Client: My target is a Clostridium NUDIX domain-containing protein: MAKRRSKEVRVLSKLRARAIIPYEECILLIHRIREEQGAKLDYYVFPGGGVEDGENEEQCVIREVYEELGIDIKVCREIYRLRNNGEVEIFFLAEYIGGEIGTGNGAEFLCKDNGVYIPTIVPINKLKDIPLIDVVRDTLVSDLYRYKRFDCIKKREL

My starting design is a 68-residue minibinder: MTLAERLAEAFRQFYNRNLTVAARNTQLAFAKRYLDRLEAALNSDDPRLRARAERAIELMIEEFERRQ

Predicted structure:
Amino acid sequence: MAKRRSKEVRVLSKLRARAIIPYEECILLIHRIREEQGAKLDYYVFPGGGVEDGENEEQCVIREVYEELGIDIKVCREIYRLRNNGEVEIFFLAEYIGGEIGTGNGAEFLCKDNGVYIPTIVPINKLKDIPLIDVVRDTLVSDLYRYKRFDCIKKREL
Amino acid sequence: MTLAERLAEAFRQFYNRNLTVAARNTQLAFAKRYLDRLEAALNSDDPRLRARAERAIELMIEEFERRQ
């Protein structure tokens, strides 16, 4: 049972950028645990966030990954684009190139809410077992099964 | 045992159950770094940051111990 708003309350041109970051036989994600209106939420997200004024989508995802995980990435290419309720989320395949995972800004990760942001690797064969945005998760698992390697995945609109 | 030690143990039990040996050791290192940052926040001069860190630790203990 999910509540769905019958009308949009936000500007239609919102843009978010996310990174799919392979790490050995795993994907590097953020494990979120937080409370919202009395309910405990426990889920995973791809690192990333909203594109801010003065940056493009690649600059956004590089900034967000650095803030959240403390690492540098090379953006390889867009592989998924998700359009939902006037918002666009772009998923970039990205390569971990430096920094120590888990050294993101401690003060910043706590300032926005009372939630938890645990840097977490998840084996590819366990992705279907976690609460992660299902259309992207399921497509990624299917594409990896089909194409065998991240660099062989073909770009898709979801 | 300190709250940090209790949480570190909860992390070990959860990740042992859910990851291969190699992935578990990597994940425990990430979780330890995260916990170290929360402990630093507990000692901050900013009372809002201290409160948020305390609540984050409580949420993690509740959730990770519940899953054992």

How does it sit?

Consultant: All structures and binding outcomes here are computed, not measured. The binder's second helix lies against target Tyr23, Ile101 and the Val116–Ile121 strand, hydrogen-bonding to exposed backbone. Its third helix covers target Ile33 and Ile118 and forms salt bridges with target Glu35, Lys40 and Asp42.

Client: Binder Ala23 grazes target Ile121, and binder Glu62 pairs with target Lys40. I need a candidate at least as good as the incumbent, the best design so far. Does p.Ala23Asp/p.Glu62Gly clear that bar?

Consultant: No, it is predicted to fall short. Asp23 meets target Ile121 but approaches negatively charged target Glu24, while glycine forfeits the salt bridge. Either mutation could be responsible.

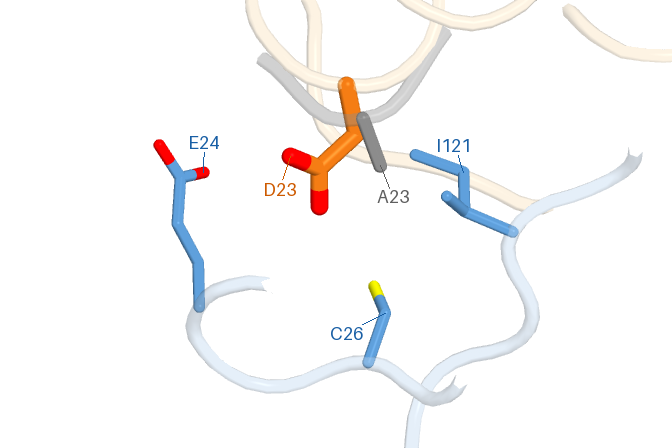
Mutation p.Ala23Asp, old side chain gray and new orange, with target Glu24, Cys26 and Ile121 blue. Dashes in these pictures mark polar contacts in a single prediction; the text goes by what most predictions agree on, which may be fewer bonds.

Client: Binder Arg33 pairs with target Glu100, and both it and binder Arg37 hydrogen-bond to that loop's backbone. Would you expect p.Arg33Tyr/p.Arg37Thr to loosen the hold?

Consultant: Yes, the modelled hold loosens greatly. Tyr33 bonds to target Glu67's backbone and Thr37 touches target Gly106, probably poor compensation for the arginines' bonds.

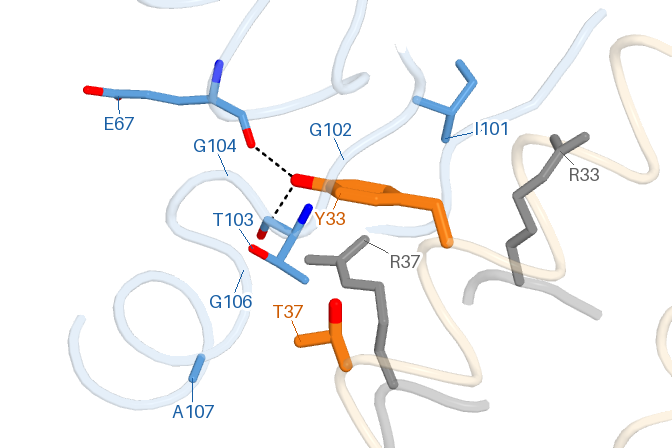
Mutations p.Arg33Tyr/p.Arg37Thr with target Glu67, Ile101, Gly104 and Gly106.

Client: Binder Tyr15 skims target Ile118 and Thr120; binder Leu49 rests on target Leu110. Does p.Tyr15Arg/p.Leu49Phe tend to improve or spoil binding?

Consultant: It spoils predicted binding badly. Arg15 finds no lasting partner, and Phe49 shifts to target Cys111. Binder Phe64 also leaves target His31 and Ile33, which may contribute.

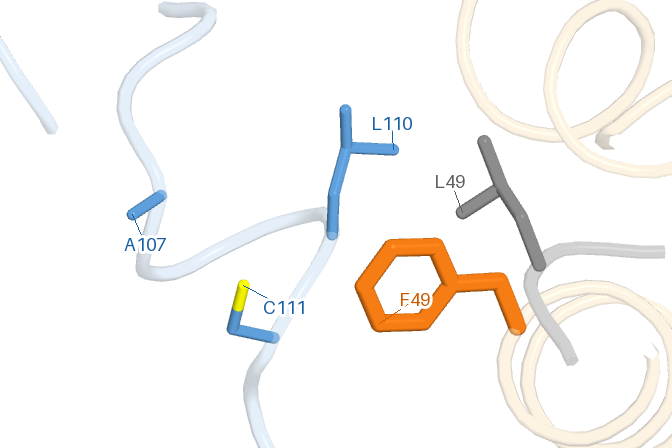
Mutation p.Leu49Phe with target Ala107, Leu110 and Cys111.

Client: Could p.Arg33Lys/p.Glu62Gln, altering the salt-bridge partners of target Glu100 and Lys40, cost some grip?

Consultant: Yes, the computed grip loosens sharply. Lys33 keeps its bridge but loses target Ile101's backbone, and Gln62 hydrogen-bonds to target Lys40. Charge alone may not replace arginine, though neither mutation is isolated.

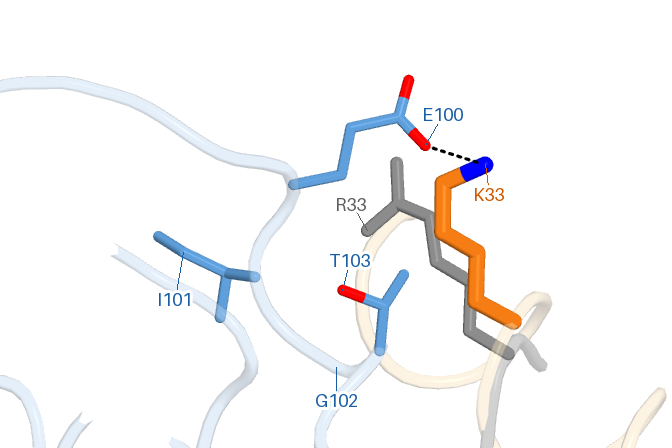
Mutation p.Arg33Lys with target Glu100 through Thr103.

Client: Binder Thr26 lies against target Tyr23 and Ile121. Is binding lost with p.Thr26Val?

Consultant: No, predicted binding is preserved. Similarly sized valine keeps those contacts and adds target Ile101, suggesting the hydroxyl is dispensable. Ties leave the incumbent in place.

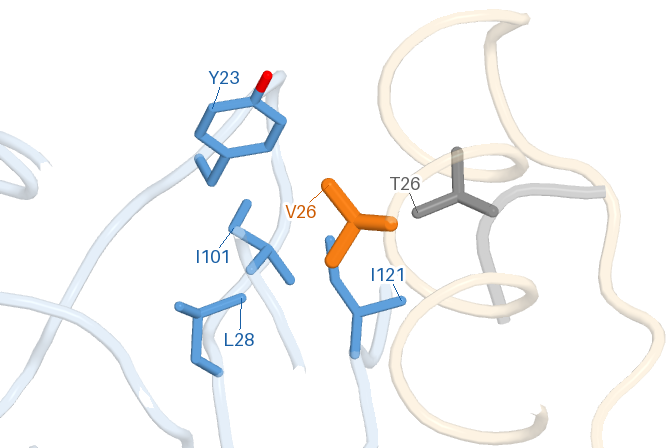
Mutation p.Thr26Val with target Tyr23, Ile101 and Ile121.

Client: Binder Ala22 has no stable contact, and binder Ala23 only brushes target Ile121. Is p.Ala22Arg/p.Ala23His worse than the incumbent?

Consultant: No, it is predicted to bind better, and both mutations carry forward. His23 nestles against target Cys26 and Ile121, while Arg22 grazes target Glu24. Fuller packing and complementary charge may each help.

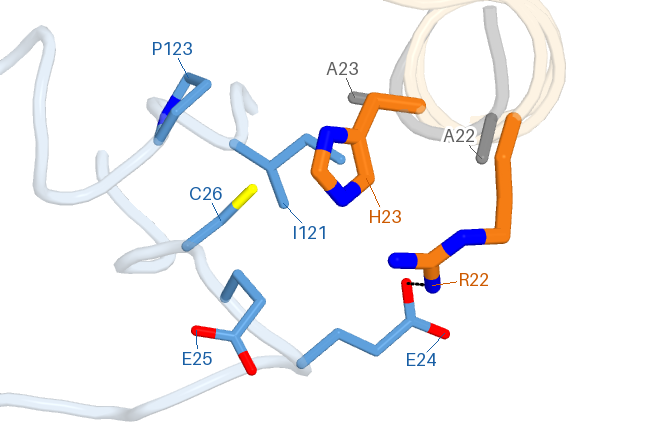
Mutations p.Ala22Arg/p.Ala23His with target Glu24, Cys26 and Ile121.

Client: Binder Tyr34 lines target Val116–Pro119, bonding to Tyr117's backbone; binder Leu49 touches target Ala107, Leu110 and Cys111. Does p.Tyr34Trp/p.Leu49Glu at least match the new incumbent?

Consultant: No, it falls far short in the prediction. Trp34 keeps the bond but shifts toward target Gly106 and Phe109, and Glu49 scarcely reaches target Leu110. Disturbed hydrophobic packing at either site could explain it.

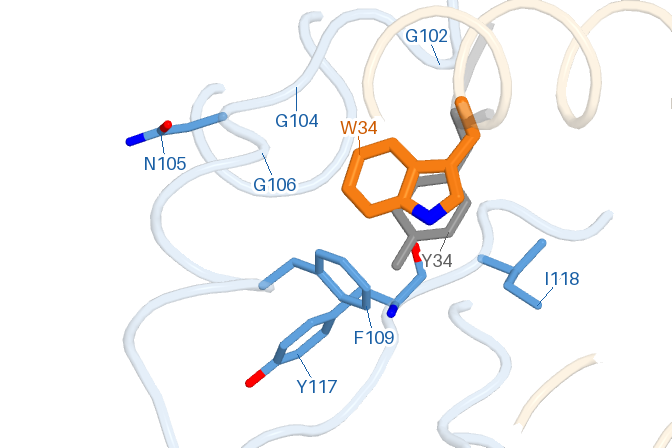
Mutation p.Tyr34Trp with target Gly106, Phe109 and Tyr117.

Client: Binder Phe64 covers target His31, Ile33 and Ile118. Would you expect p.Phe64Gln to loosen the hold?

Consultant: Yes, the expected hold is much looser. Glutamine makes no lasting contact, so this largely hydrophobic patch apparently needs a nonpolar cover.

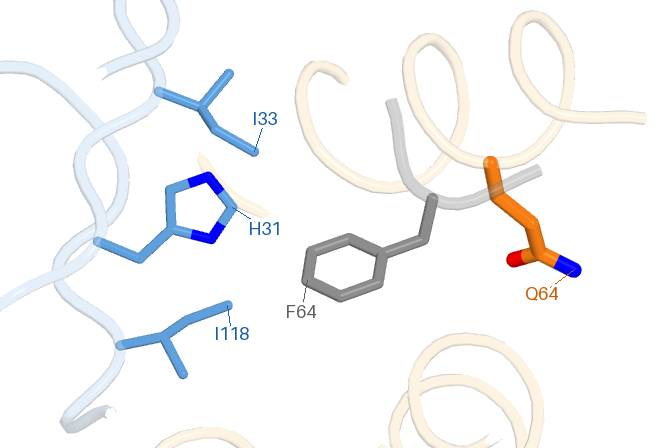
Mutation p.Phe64Gln with target His31, Ile33 and Ile118.

Client: Does p.Glu62Tyr, replacing a salt-bridge partner of target Lys40, improve or spoil binding?

Consultant: Seemingly neither, as modelled. Tyrosine rests against that lysine, perhaps substituting packing for charge attraction.

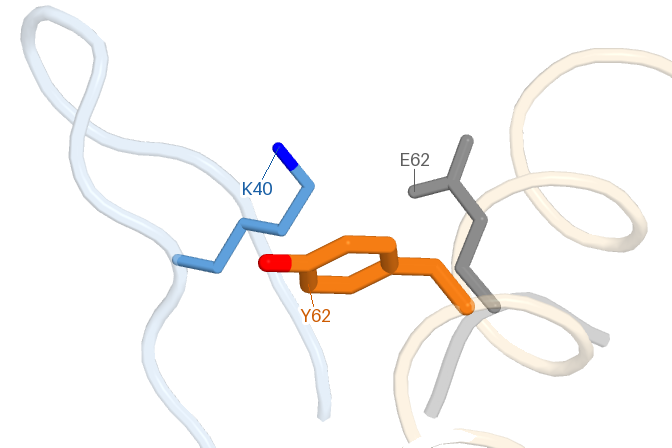
Mutation p.Glu62Tyr with target Lys40.

Client: Binder Phe30 contacts target Tyr23, Ile101 and Ile121. Could p.Phe30Leu cost some grip?

Consultant: No, the predicted grip stays as before. Leucine retains only target Ile101, suggesting the aromatic ring is unnecessary.

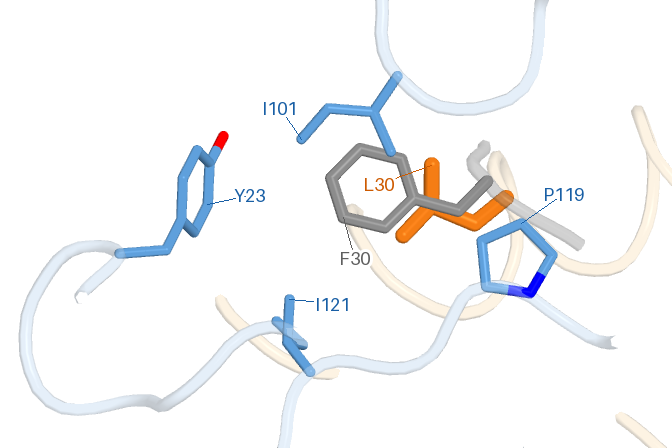
Mutation p.Phe30Leu with target Tyr23, Ile101 and Ile121.

Client: Binder Arg52 hydrogen-bonds to target Asn114 and Cys111's backbone; binder Met60 covers target Val116 and Ile118. Is binding lost with p.Arg52Val/p.Met60Leu?

Consultant: No, computed binding is preserved. Leu60 keeps methionine's partners, and Val52 meets target Leu110, possibly offsetting the lost bonds.

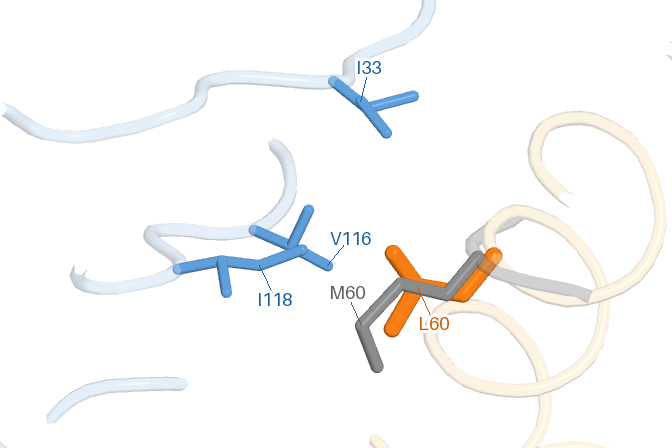
Mutation p.Met60Leu with target Ile33, Val116 and Ile118.

Client: Binder Leu19 touches target Pro123, and binder Tyr34 lines target Val116–Pro119. Is candidate p.Leu19Phe/p.Tyr34Asp worse than the incumbent?

Consultant: Yes, it is predicted to be far worse. Phe19 moves to target Ile121, and Asp34 abandons the strand for target Leu110. Losing tyrosine's packing and backbone bond is a plausible cause, but Phe19 may share the blame.

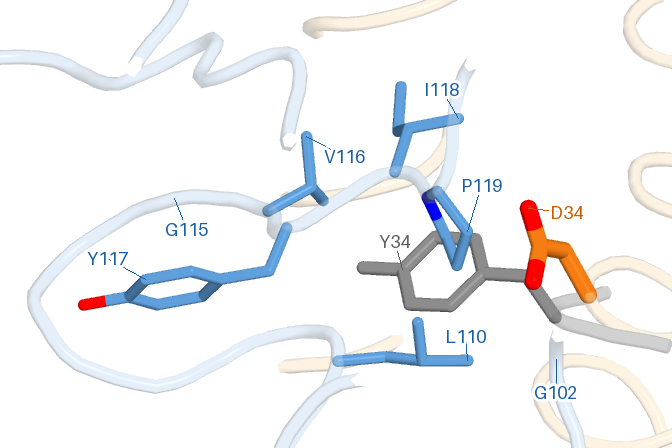
Mutation p.Tyr34Asp with target Leu110 and Val116 through Pro119.

Client: Binder Gln27 touches target Thr120 and bonds to the target backbone at Pro119 and Ile121. Is p.Gln27Asn at least as good as the incumbent?

Consultant: No, its modelled binding falls short. Asparagine keeps target Thr120 and Ile121 but loses the bond to Pro119, probably because it is shorter.

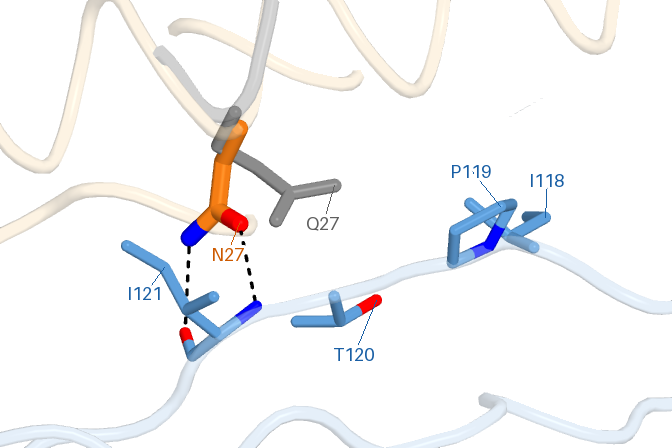
Mutation p.Gln27Asn with target Pro119, Thr120 and Ile121.

Client: Given binder Arg52's bonds to target Cys111 and Asn114, would you expect p.Arg52Lys to loosen the hold?

Consultant: No, the expected hold is unchanged. Lysine keeps only the bond to target Asn114, so the other seems to contribute little.

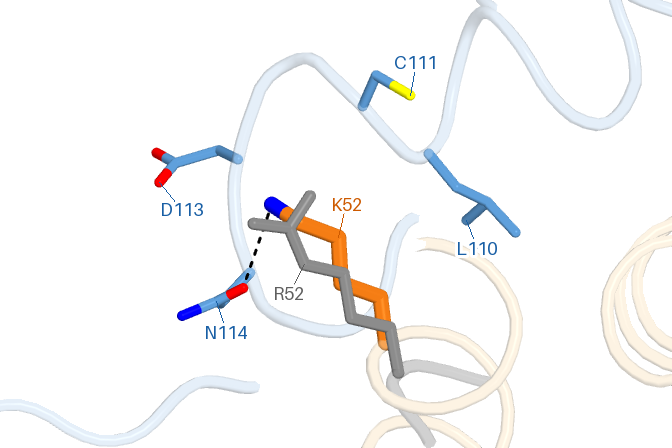
Mutation p.Arg52Lys with target Cys111 and Asn114.

Client: Does p.Phe30Ile, removing the ring against target Tyr23, Ile101 and Ile121, improve or spoil binding?

Consultant: It improves predicted binding, and this candidate becomes the incumbent. Ile30 contacts target Ile101 and Pro119. Since leucine only ties, branching nearer the backbone may give the better fit.

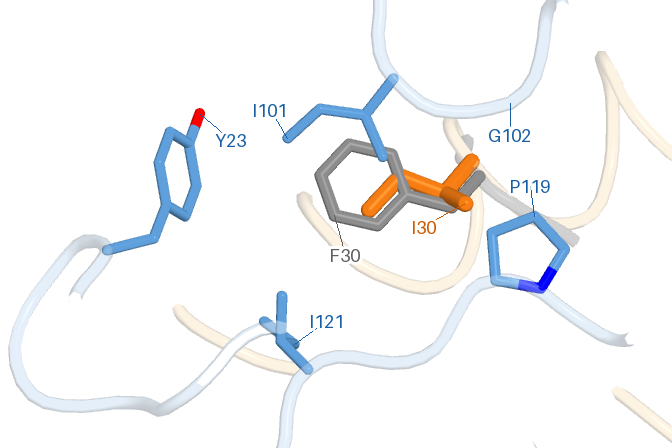
Mutation p.Phe30Ile with target Tyr23, Ile101 and Pro119.

Client: Binder Leu38 now just brushes target Phe109 and Leu110. Could p.Leu38Glu cost some grip?

Consultant: Yes, the computed grip loosens. Glutamate finds no stable partner. Such faint contacts explain little, though charge may be unwelcome beside these hydrophobic residues.

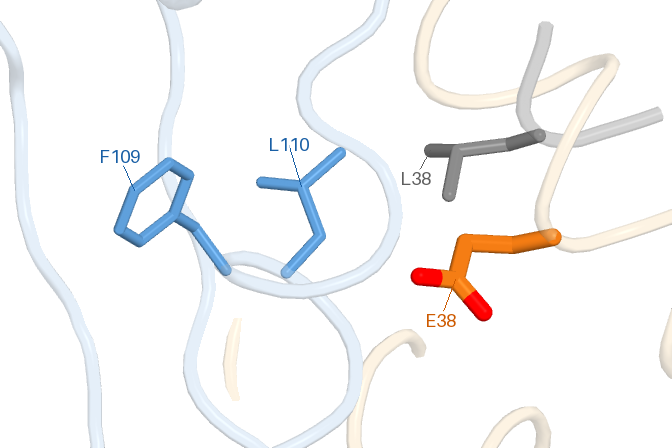
Mutation p.Leu38Glu with target Phe109 and Leu110.

Client: Binder Glu63 touches target Ile33 and like-charged Asp42. Is binding lost with p.Glu63Gln?

Consultant: No, it is preserved in the prediction. Glutamine contacts target Ile33 and Lys40 and hydrogen-bonds to target Asp42. Relief from repulsion may be balanced by weaker attraction to the lysine.

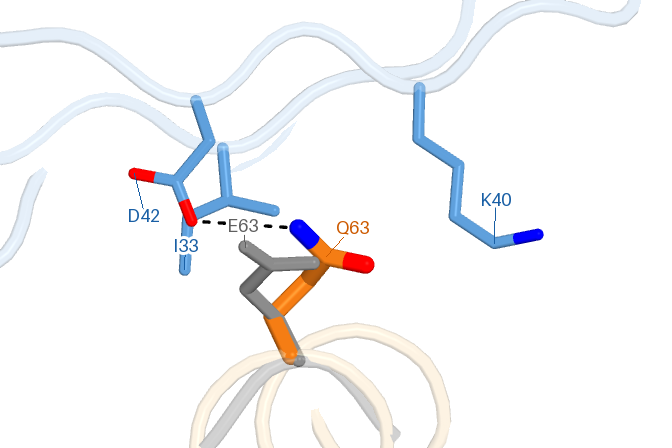
Mutation p.Glu63Gln with target Ile33, Lys40 and Asp42.

Client: Binder Arg22 skims target Glu24 and Glu25. Is p.Arg22Lys worse than the incumbent?

Consultant: No, it is predicted to be equivalent. Lysine still grazes target Glu24, so either positive side chain seems acceptable.

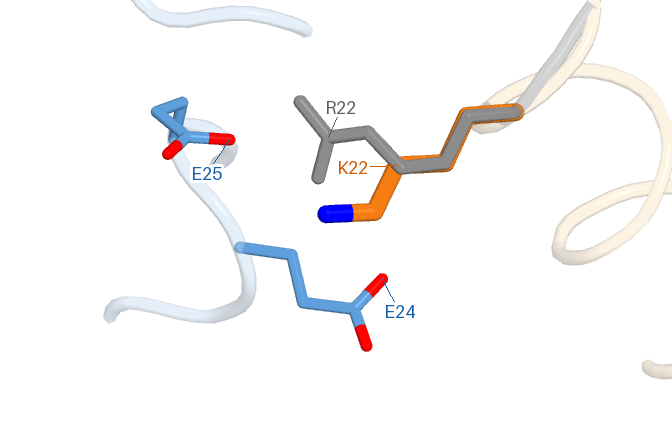
Mutation p.Arg22Lys with target Glu24 and Glu25.

Client: Which design is best overall?

Consultant: The incumbent carrying p.Ala22Arg/p.Ala23His/p.Phe30Ile, which has a confidently modelled interface and is predicted to bind far better than the start: MTLAERLAEAFRQFYNRNLTVRHRNTQLAIAKRYLDRLEAALNSDDPRLRARAERAIELMIEEFERRQ

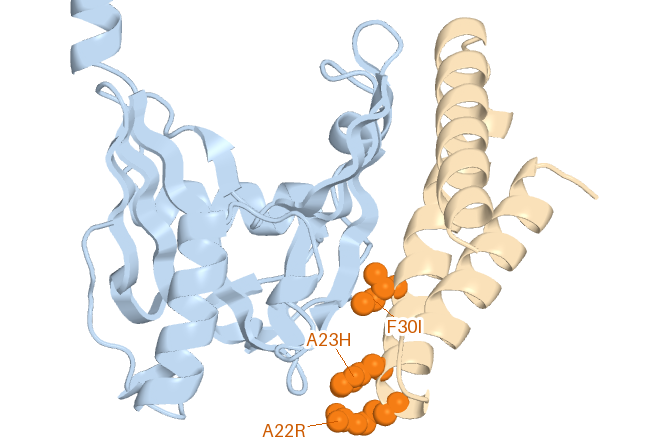
The final complex, target pale blue and binder pale orange, with side chains that differ from the start as orange spheres.

Client: What does this target want from a binder?

Consultant: The predictions favor hydrophobic cover alongside polar side chains long enough to reach the target's backbone. The clearest cases are binder Phe64 over target His31, Ile33 and Ile118, binder Gln27 bonding to target Pro119 and Ile121, and binder Ile30 against target Ile101 and Pro119. Paired mutations suggest, less certainly, keeping binder Tyr34 along the target strand, binder Arg33 and Arg37 at the target's Glu100–Asn105 loop, binder Leu49 on target Leu110, and binder His23 with a positive neighbor at 22 near target Glu24.

Binder positions 26, 52, 60, 62 and 63 accept some substitutions without predicted gain. The predictions argue against shortening binder residue 27, putting a polar side chain at 64, or placing an acid at 38, and more tentatively against acids at 23, 34 and 49.